The target is a GrpB family protein from Actinomycetes.

Target sequence: MPFPDEVRPVAAVDYRPEWPGEFERLSEQLRGALGDLPVAIDHVGSTSVPGLPAKDCIDMQVRVRSIDETRDGALFAAIGFRCRPEPWNHVEVPGGIRCRKLVFAPPIGARPCNVHLRVGAGPNARYALLFRDYL

Starting antibody Fv, with heavy chain (HC) and light chain (LC) each numbered sequentially: VH: EVQLLESGGGLVQPGGSLRLSCAASGFTISNYRMSWVRQAPGKGLELVSDINTPLFNGATYYSDSVKDRFTISRDDSKNTLYLQMNSLRAEDTAVYYCTVSRFFYFAYWGQGTLVTVSS VL: DIQLTQSPSSLSASVGDRVTITCRASQSVDLEDFLRIHWYQQKPGKAPKLLIYRADNLESGVPSRFSGSGSGTDFTLTISSLQPEDFATYYCQHQSLTSATFGGGTKVEIK

Folding the sequences together gives this model.
């Protein structure tokens, strides 16, 4: 569920060549704010697949050593991100293995994006990368 | 190596204006929240202002002591941070430091530039 | 707003002494768990230098004789065996999206 300030495209648009560059700028700024806490920051979802139509919203995966290291995601709230509250955003079950995750909306007025917080060794983080690369 | 070089300090009368610059090298300021911290002679440190990156909507902070008189800005194409100081007062006399913030702590500091507001 | 009170405002110590400096916040800064206290060293005529971030993380290049601890409202910086180069003023700092403050400083002088 989007927050009230989020103006989101209702439908997918044709692939935009600027999406990889937008991801890179968002990723660099997020790493600047978080320092060495992320193991990696990945471009995921439909906007990460060249040529694929997608909603104009950059999906990012932040891989960490543990969600506890982020104080259950409170680190993201402290820098202005907003945790999406719905229960389906807090767990994934790739191959039947329950994996905790969190999803964050950006600060009000920022470029539309979703930040998926995952454990880097977790199967859900690996699955997100494999799914992107398969397509 | 990270370097921050402040300039534009000097002597000015009360009510005057100055513009401070901070030229950065060894990193790209567009990825970091940048701040001005000042220190009056013989006194402690005070956060004056900071400015965040576009991911954080360029959000600015001003201490109450400078709000509405000072304006922070950044020119990412020149890798430079600015502080426009208007309606200067004697209590604005200080060394002004440019800093790079990581999260909410000041990881790197310039050498400072002295502003003296004297009647 | 959060206010930080450092104690003592100054102290005299000898080389080799163990020195402890405290920083007390007017409200808990552990509400966010990681918006904790940071510590800086400043020598006369020089810019401040980061020593400790988020209460207990030692910045790269800082000697291991420096350590930080604490939670909630009470934080400490400890120098386990004071060296000649450690005579300086030390500041604690806290910032969040809504609060920004430094402690008043603690000057460490040669006895």
């Amino acid at each position: 569920m989007p927050f009230p300030d989020e103006v989101r495209p209702v439908a997918a648009v044709d692939y935009r060549p600027e999406w990889p560059g937008e991801f890179e700028r968002l990723s660099e700024q997020l790493r600047g704010a978080l320092g060495d806490l992320p193991v990696a920051i990945d471009h995921v979802g439909s906007t990460s697949v060249p040529g694929l139509p997608a909603k104009d919203c950059i999906d990012m995966q932040v891989r960490v050593r543990s969600i506890d290291e982020t104080r259950d995601g409170a680190l993201f709230a402290a820098i202005g991100f907003r945790c999406r509250p719905e229960p389906w955003n807090h767990v994934e079950v790739p191959g039947g293995i329950r994996c905790r995750k969190l999803v964050f909306a950006p600060p009000i007025g920022a470029r539309p994006c979703n930040v998926h917080l995952r454990v880097g060794a977790g199967p859900n983080a690996r699955y997100a990368l494999l799914f992107r690369d398969y397509l | 190596e990270v370097q921050l070089l402040e300039s534009g300090g000097g002597l000015v009368q009360p009510g005057g204006s100055l513009r401070l610059s901070c030229a950065a090298s060894g990193f790209t300021i567009s990825n970091y929240r940048m701040s001005w911290v000042r220190q009056a002679p013989g006194k402690g440190l005070e956060l004056v202002s900071d400015i965040n990156t576009p991911l954080f909507n360029g959000a600015t902070y001003y201490s109450d002591s400078v709000k509405d008189r000072f304006t922070i800005s950044r020119d990412d194409s020149k890798n430079t941070l600015y502080l426009q100081m208007n309606s200067l007062r004697a209590e604005d006399t200080a060394v002004y430091y440019c800093t790079v913030s990581r999260f909410f702590y000041f990881a790197y500091w310039g050498q400072g530039t002295l502003v003296t507001v004297s009647s | 707003d959060i206010q930080l009170t450092q104690s003592p405002s100054s102290l005299s110590a000898s080389v080799g002494d163990r020195v402890t400096i405290t920083c007390r916040a007017s409200q808990s800064v552990d509400l966010e768990d990681f918006l904790r206290i940071h510590w800086y060293q400043q020598k006369p005529g020089k810019a401040p230098k980061l020593l400790i971030y988020r209460a207990d993380n030692l910045e790269s290049g800082v000697p291991s004789r420096f350590s930080g601890s604490g939670s909630g409202t009470d934080f400490t910086l400890t120098i386990s065996s004071l060296q000649p180069e450690d005579f300086a003023t030390y500041y604690c700092q806290h910032q969040s999206l809504t609060s920004a403050t430094f402690g008043g400083g603690t000057k460490v002088e040669i006895k």

All structures and binding outcomes described here are computed predictions, not measurements.

## Mutant 1: LC Leu97Tyr

LC Leu97, in CDR-L3, rests against the helical target residues Ala78 and Ile79. Replacing it with tyrosine is predicted to be severely damaging. The mutant has no reliable pose, so its contacts are unknown, but a long phenolic side chain may fit this small nonpolar patch poorly. Leucine stays.

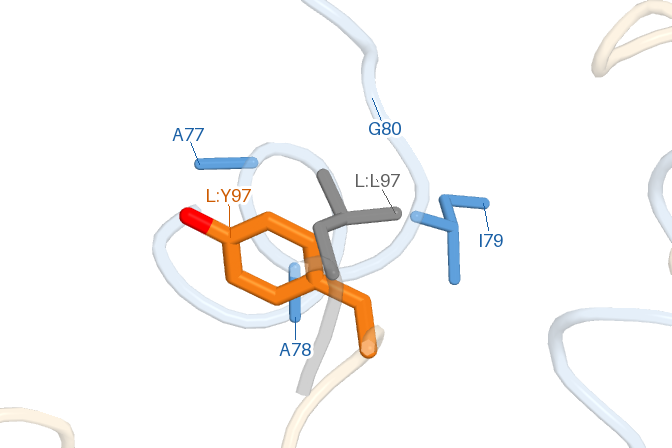
LC Leu97Tyr beside target Ala77, Ala78, Ile79 and Gly80, with the old side chain in gray, the new one in orange and target residues in blue. Here and below, any dashes link polar atoms that lie close in one sampled model; only those that persist from model to model count as bonds in the text.

## Mutant 2: HC Tyr32Trp

In CDR-H1, HC Tyr32 lies against target Gly32. The tryptophan mutant comes out far behind the running best in the prediction and cannot be placed with confidence. Glycine lets a ring approach the helix backbone closely, and the larger indole may not fit the same space. Tyrosine is retained.

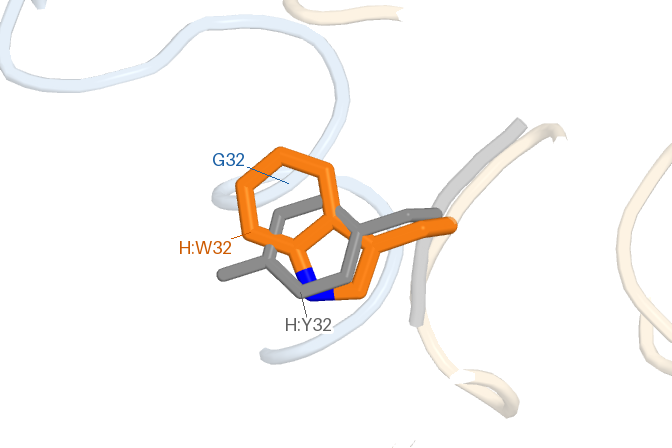
HC Tyr32Trp near target Gly32, with the mutant overlaid on the earlier design's pose.

## Mutant 3: HC Ser30Thr

HC Ser30, also in CDR-H1, only grazes target Gln29. Threonine makes a much poorer predicted binder, with no dependable pose, and is not kept. So marginal a contact does not explain the loss, although branching next to the backbone could disturb the loop.

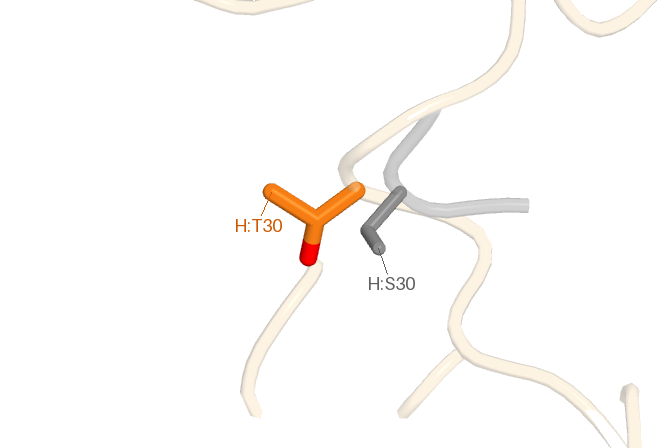
HC Ser30Thr, with no target residue near enough to be drawn.

## Mutant 4: HC Phe103Leu

HC Phe103, in CDR-H3, sits against target Leu75, Ala78 and Ile79. The change to leucine is predicted to boost binding, and this mutant becomes the running best. HC Leu103 keeps the contact with Leu75, gives up those with Ala78 and Ile79, and forms a backbone-to-backbone hydrogen bond with target Ala33. The smaller, still hydrophobic side chain probably lets the loop settle where that bond can form.

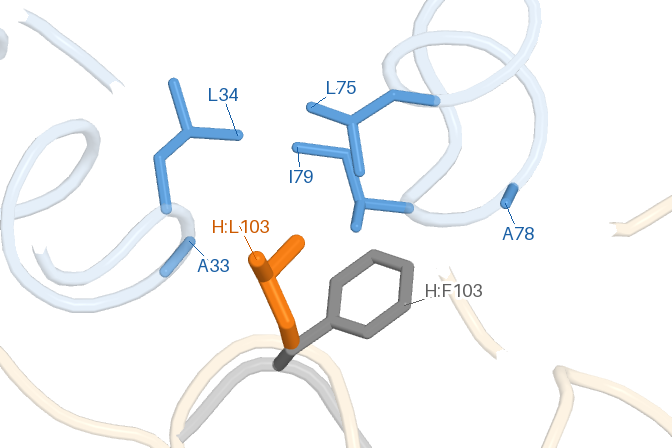
HC Phe103Leu among target Ala33, Leu34, Leu75, Ala78 and Ile79.

## Mutant 5: HC Leu103Tyr

Tyrosine now replaces HC Leu103, which touches target Leu75 and bonds to Ala33 through the backbone. The mutant is far inferior by the score and has no credible pose, so leucine remains. Since phenylalanine does allow a pose here, the ring alone is unlikely to be responsible; the hydroxyl may add too much length and polarity for this nonpolar site.

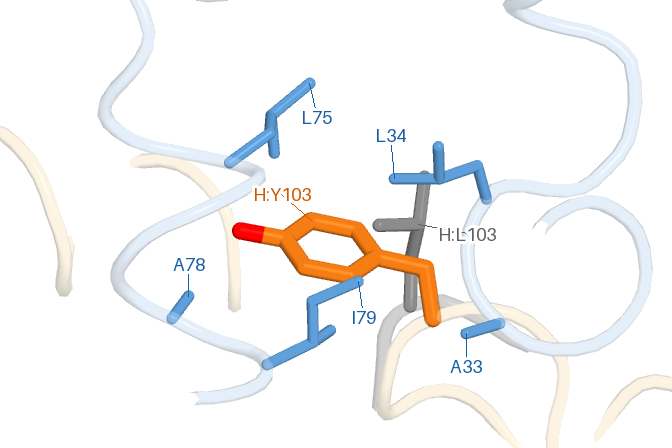
HC Leu103Tyr with target Ala33, Leu34, Leu75, Ala78 and Ile79.

## Mutant 6: LC Arg36Phe

LC Arg36, in CDR-L1, has no consistent contact with the target. Phenylalanine is predicted to be advantageous and joins the running best. The new ring packs against target Leu75. Elsewhere, LC Arg54 gains a salt bridge to target Asp36, while LC Asp33 loses contact with target Arg71. A hydrophobic partner likely suits Leu75 better than a nearby charge, and the new salt bridge may share in the gain.

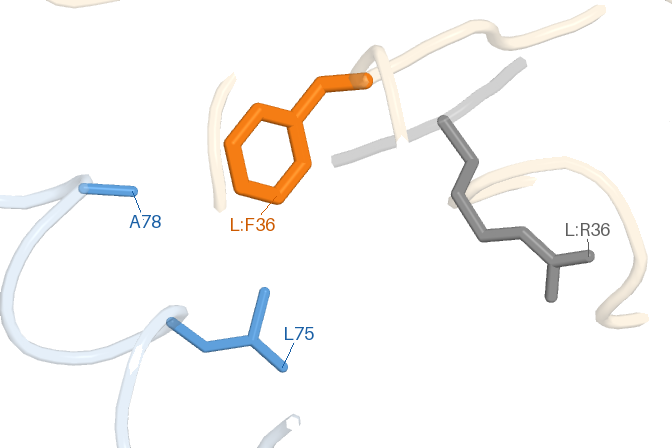
LC Arg36Phe next to target Leu75 and Ala78.

## Mutant 7: LC Arg54Tyr

LC Arg54, in CDR-L2, forms the salt bridge to target Asp36 and also leans on Leu75. With tyrosine in its place, predicted binding is sharply diminished, and no trustworthy pose emerges. A neutral ring cannot supply the countercharge for Asp36, which suggests that the ion pair matters. Arginine is kept.

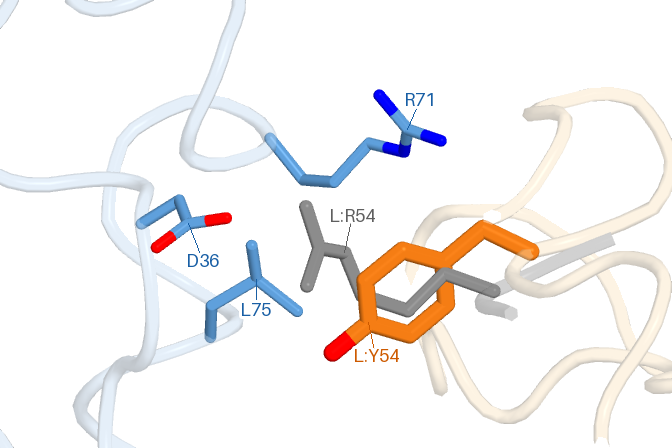
LC Arg54Tyr near target Asp36, Arg71 and Leu75.

## Mutant 8: HC Ser30Ala + HC Arg102Lys

HC Ser30 is at the fringe of target Gln29, and HC Arg102, in CDR-H3, lies against Gly35 in a target loop. The double mutant is a better predicted binder, and both mutations enter the running best. Alanine and lysine make the same contacts as their predecessors, while HC Leu103 loses a contact with target Leu34. The contacts offer no reason for the gain, and neither mutation can be credited alone.

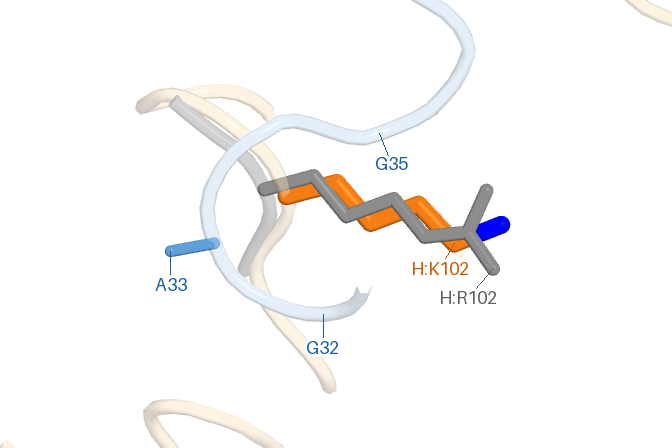
HC Arg102Lys beside target Gly32, Ala33 and Gly35.

## Mutant 9: LC Asn57Lys

LC Asn57, in CDR-L2, makes no lasting contact with the target. Lysine is predicted to be tolerated, ranking about level with the running best, and is not carried forward. It too stays clear of the target, although LC Phe36 picks up a contact with target Arg71. The added charge apparently finds no partner.

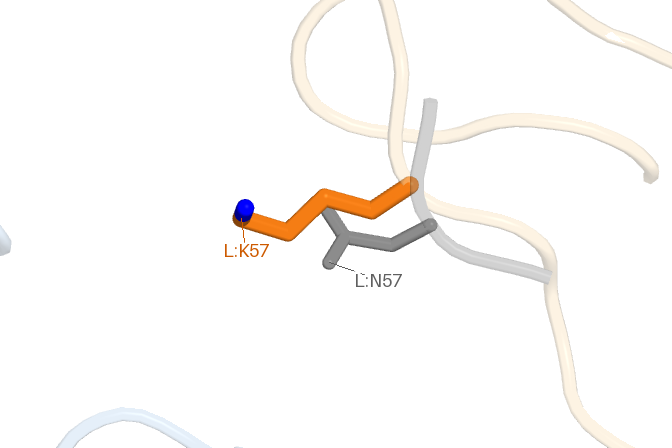
LC Asn57Lys, with no target residue within drawing range.

## Mutant 10: HC Ala30Ser + HC Thr53Leu

This mutant restores serine at HC position 30, where alanine just brushes target Gln29, and replaces HC Thr53 of CDR-H2, which both hydrogen-bonds to Gln29 and packs against it. The pair falls far behind in the prediction, has no reliable pose and is dropped. Serine is compatible with a pose in earlier designs, so loss of the threonine hydroxyl is the likelier cause, though this mutant cannot separate the two.

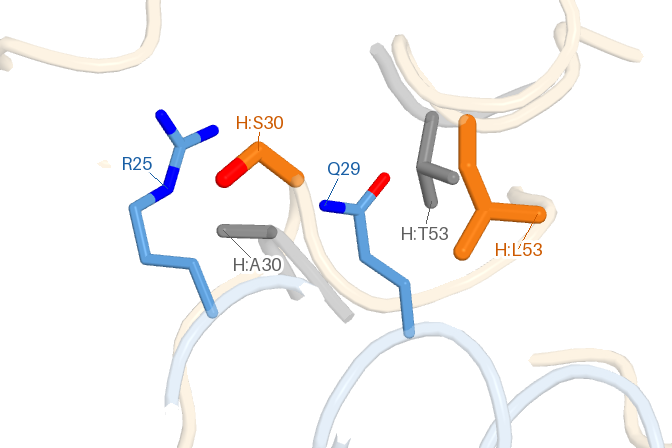
HC Thr53Leu and HC Ala30Ser with target Arg25 and Gln29.

## Mutant 11: HC Thr53Leu

Here the only change is to HC Thr53, the hydrogen-bond partner of target Gln29. By the score, the mutant is greatly inferior to the running best, which keeps threonine. Leucine still packs against Gln29, and HC Leu103 regains target Leu34, but the hydrogen bond is gone. This mutation alone thus suffices for a large predicted loss, probably because a hydrocarbon side chain cannot satisfy the glutamine amide.

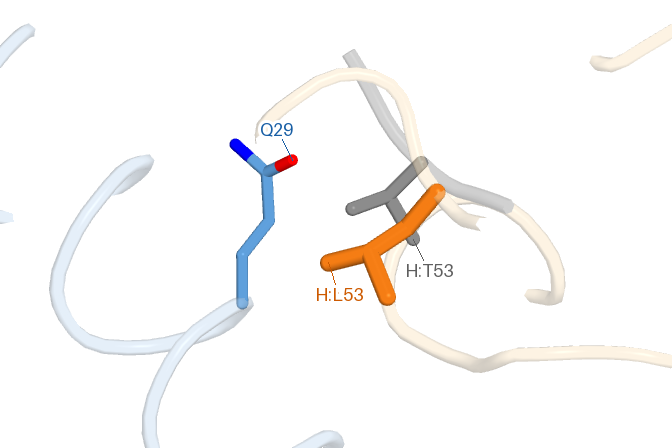
HC Thr53Leu against target Gln29.

## Mutant 12: HC Thr53Leu + LC Asp56Ser

The replacement of HC Thr53, which bonds to target Gln29, is combined with a change at LC Asp56, a CDR-L2 residue without a steady target contact. Together they are predicted to be very damaging, and neither is retained. No convincing pose is found. The HC mutation could account for the result, leaving the effect of LC Asp56Ser unknown.

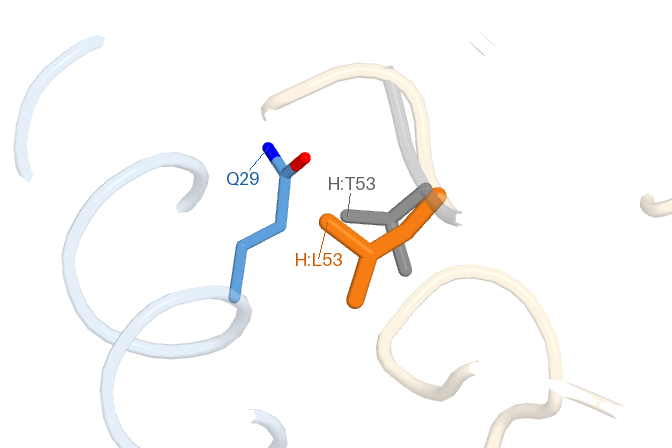
The HC Thr53Leu site of this double mutant, with target Gln29.

## Mutant 13: HC Phe104Leu

In the running best, HC Phe104 of CDR-H3 covers target Ala78 and Ile79. Leucine leaves predicted binding essentially unchanged and is not adopted. It touches the same residues, and neighboring HC Leu103 adds a contact with target Leu34. This patch seems to need hydrophobic cover without requiring an aromatic ring.

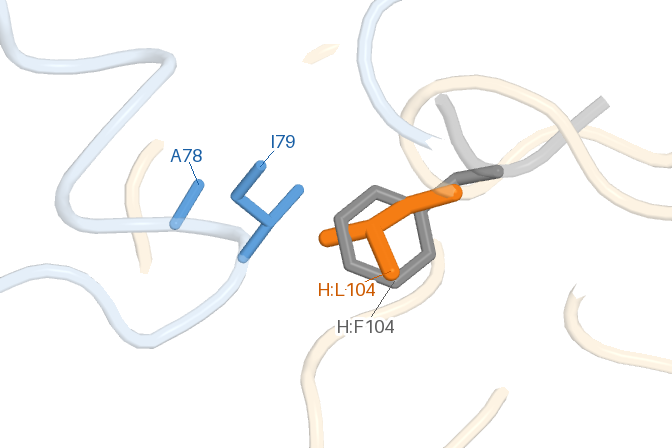
HC Phe104Leu over target Ala78 and Ile79.

## Mutant 14: HC Leu55Pro

HC Leu55, in CDR-H2, makes a backbone hydrogen bond to target Gln29 and nestles against Gln29, Leu30 and Phe81. The proline mutant is a far poorer predicted binder, its placement is uncertain, and leucine stays. Proline has less reach, lacks a backbone NH and would stiffen the loop directly after HC Pro54, so both the packing and the hydrogen bond could suffer.

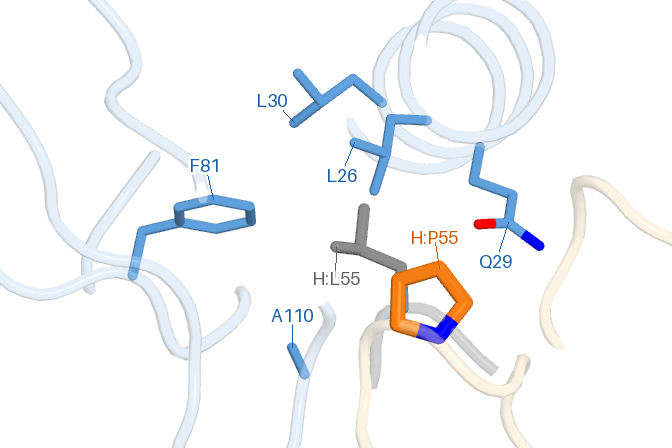
HC Leu55Pro among target Leu26, Gln29, Leu30, Phe81 and Ala110.

## Mutant 15: LC Asp30Ser

LC Asp30 lies in CDR-L1 and does not consistently reach the target. The serine mutant comes out about even in the prediction, so the running best stands. Serine makes no steady contact either, suggesting that the negative charge here contributes little.

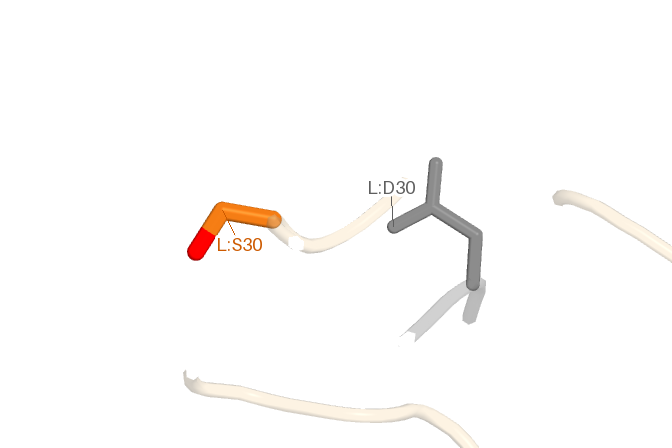
LC Asp30Ser, with the old binder overlaid on the new pose and no target residue close enough to show.

## Mutant 16: HC Ser101Thr

HC Ser101, in CDR-H3, makes only glancing contact with target Gly32. Threonine is predicted to be tolerated, without a clear benefit, and is left out. Its contact is equally marginal, while LC Phe34 loses touch with target Ala74. There seems to be room for the extra methyl group but little for it to engage.

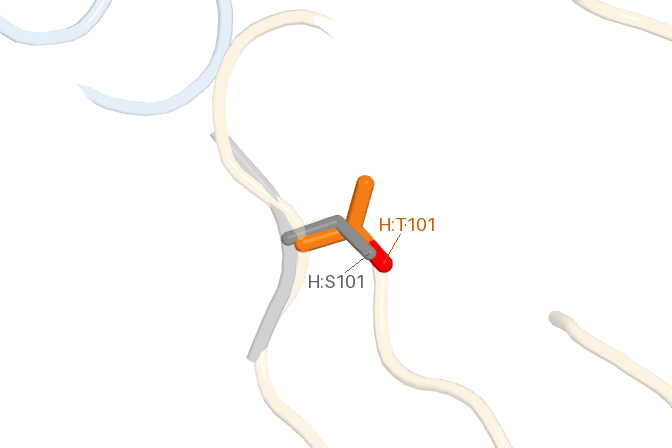
HC Ser101Thr, with no target residue close enough to appear.

## Mutant 17: HC Thr53Leu + LC Val29Leu

HC Thr53, hydrogen-bonded to target Gln29, is replaced together with LC Val29, a CDR-L1 residue with no regular target contact. The combination is predicted to diminish binding greatly and is not kept. HC Leu53 packs on Gln29 without the hydrogen bond, and LC Leu29 remains off the target. New contacts from HC Pro54 to target Gln29 and from HC Leu103 to target Leu34 evidently do not compensate. As with HC Thr53Leu alone, the missing hydrogen bond is the likely cause.

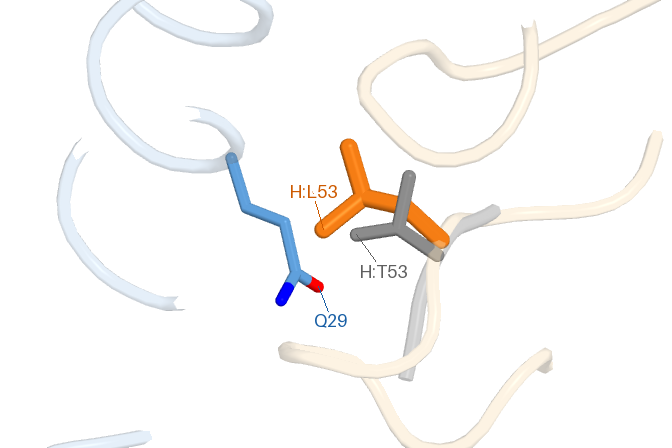
HC Thr53Leu in this double mutant, beside target Gln29.

## Final design and target preferences

The best design overall is mutant 8, which carries HC Ser30Ala + HC Arg102Lys + HC Phe103Leu + LC Arg36Phe. It is a far better predicted binder than the starting antibody, although its modelled interface is only moderately confident.

Final sequence: VH: EVQLLESGGGLVQPGGSLRLSCAASGFTIANYRMSWVRQAPGKGLELVSDINTPLFNGATYYSDSVKDRFTISRDDSKNTLYLQMNSLRAEDTAVYYCTVSKLFYFAYWGQGTLVTVSS VL: DIQLTQSPSSLSASVGDRVTITCRASQSVDLEDFLFIHWYQQKPGKAPKLLIYRADNLESGVPSRFSGSGSGTDFTLTISSLQPEDFATYYCQHQSLTSATFGGGTKVEIK

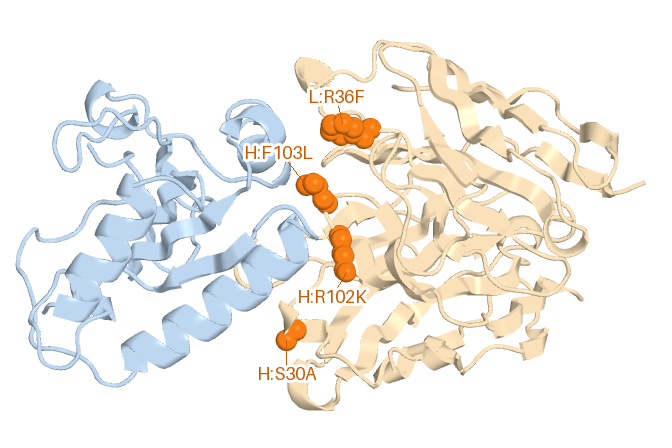
The whole final complex, with the target in pale blue, the binder in pale orange and the side chains that differ from the start as orange spheres.

The predictions favor a binder that covers the nonpolar faces of two target helices and supplies polar partners at their edges. At target Gln29, they favor a small hydrogen-bonding side chain, HC Thr53, alongside HC Leu55, which bonds through its backbone and reaches target Leu30 and Phe81. HC Tyr32 lies over target Gly32, and HC Phe56 spans target Ala33, Ile79, Phe81 and Pro107, though the latter position is untested.

Around target Leu75, Ala78 and Ile79, hydrophobic side chains of suitable size are preferred: leucine at HC 103, whose backbone bonds to target Ala33, phenylalanine at LC 36, leucine at LC 97, and phenylalanine or leucine at HC 104. Target Asp36 appears to want a positive partner, LC Arg54, and in the final model also takes a hydrogen bond from framework residue LC Tyr53.

The predictions disfavor tyrosine at HC 103, LC 54 and LC 97, tryptophan at HC 32, leucine at HC 53, proline at HC 55 and threonine at HC 30. The substitutions tried at LC 30, LC 57 and HC 101 make little predicted difference, but HC 30 shows that a residue with hardly any target contact is not always free to vary.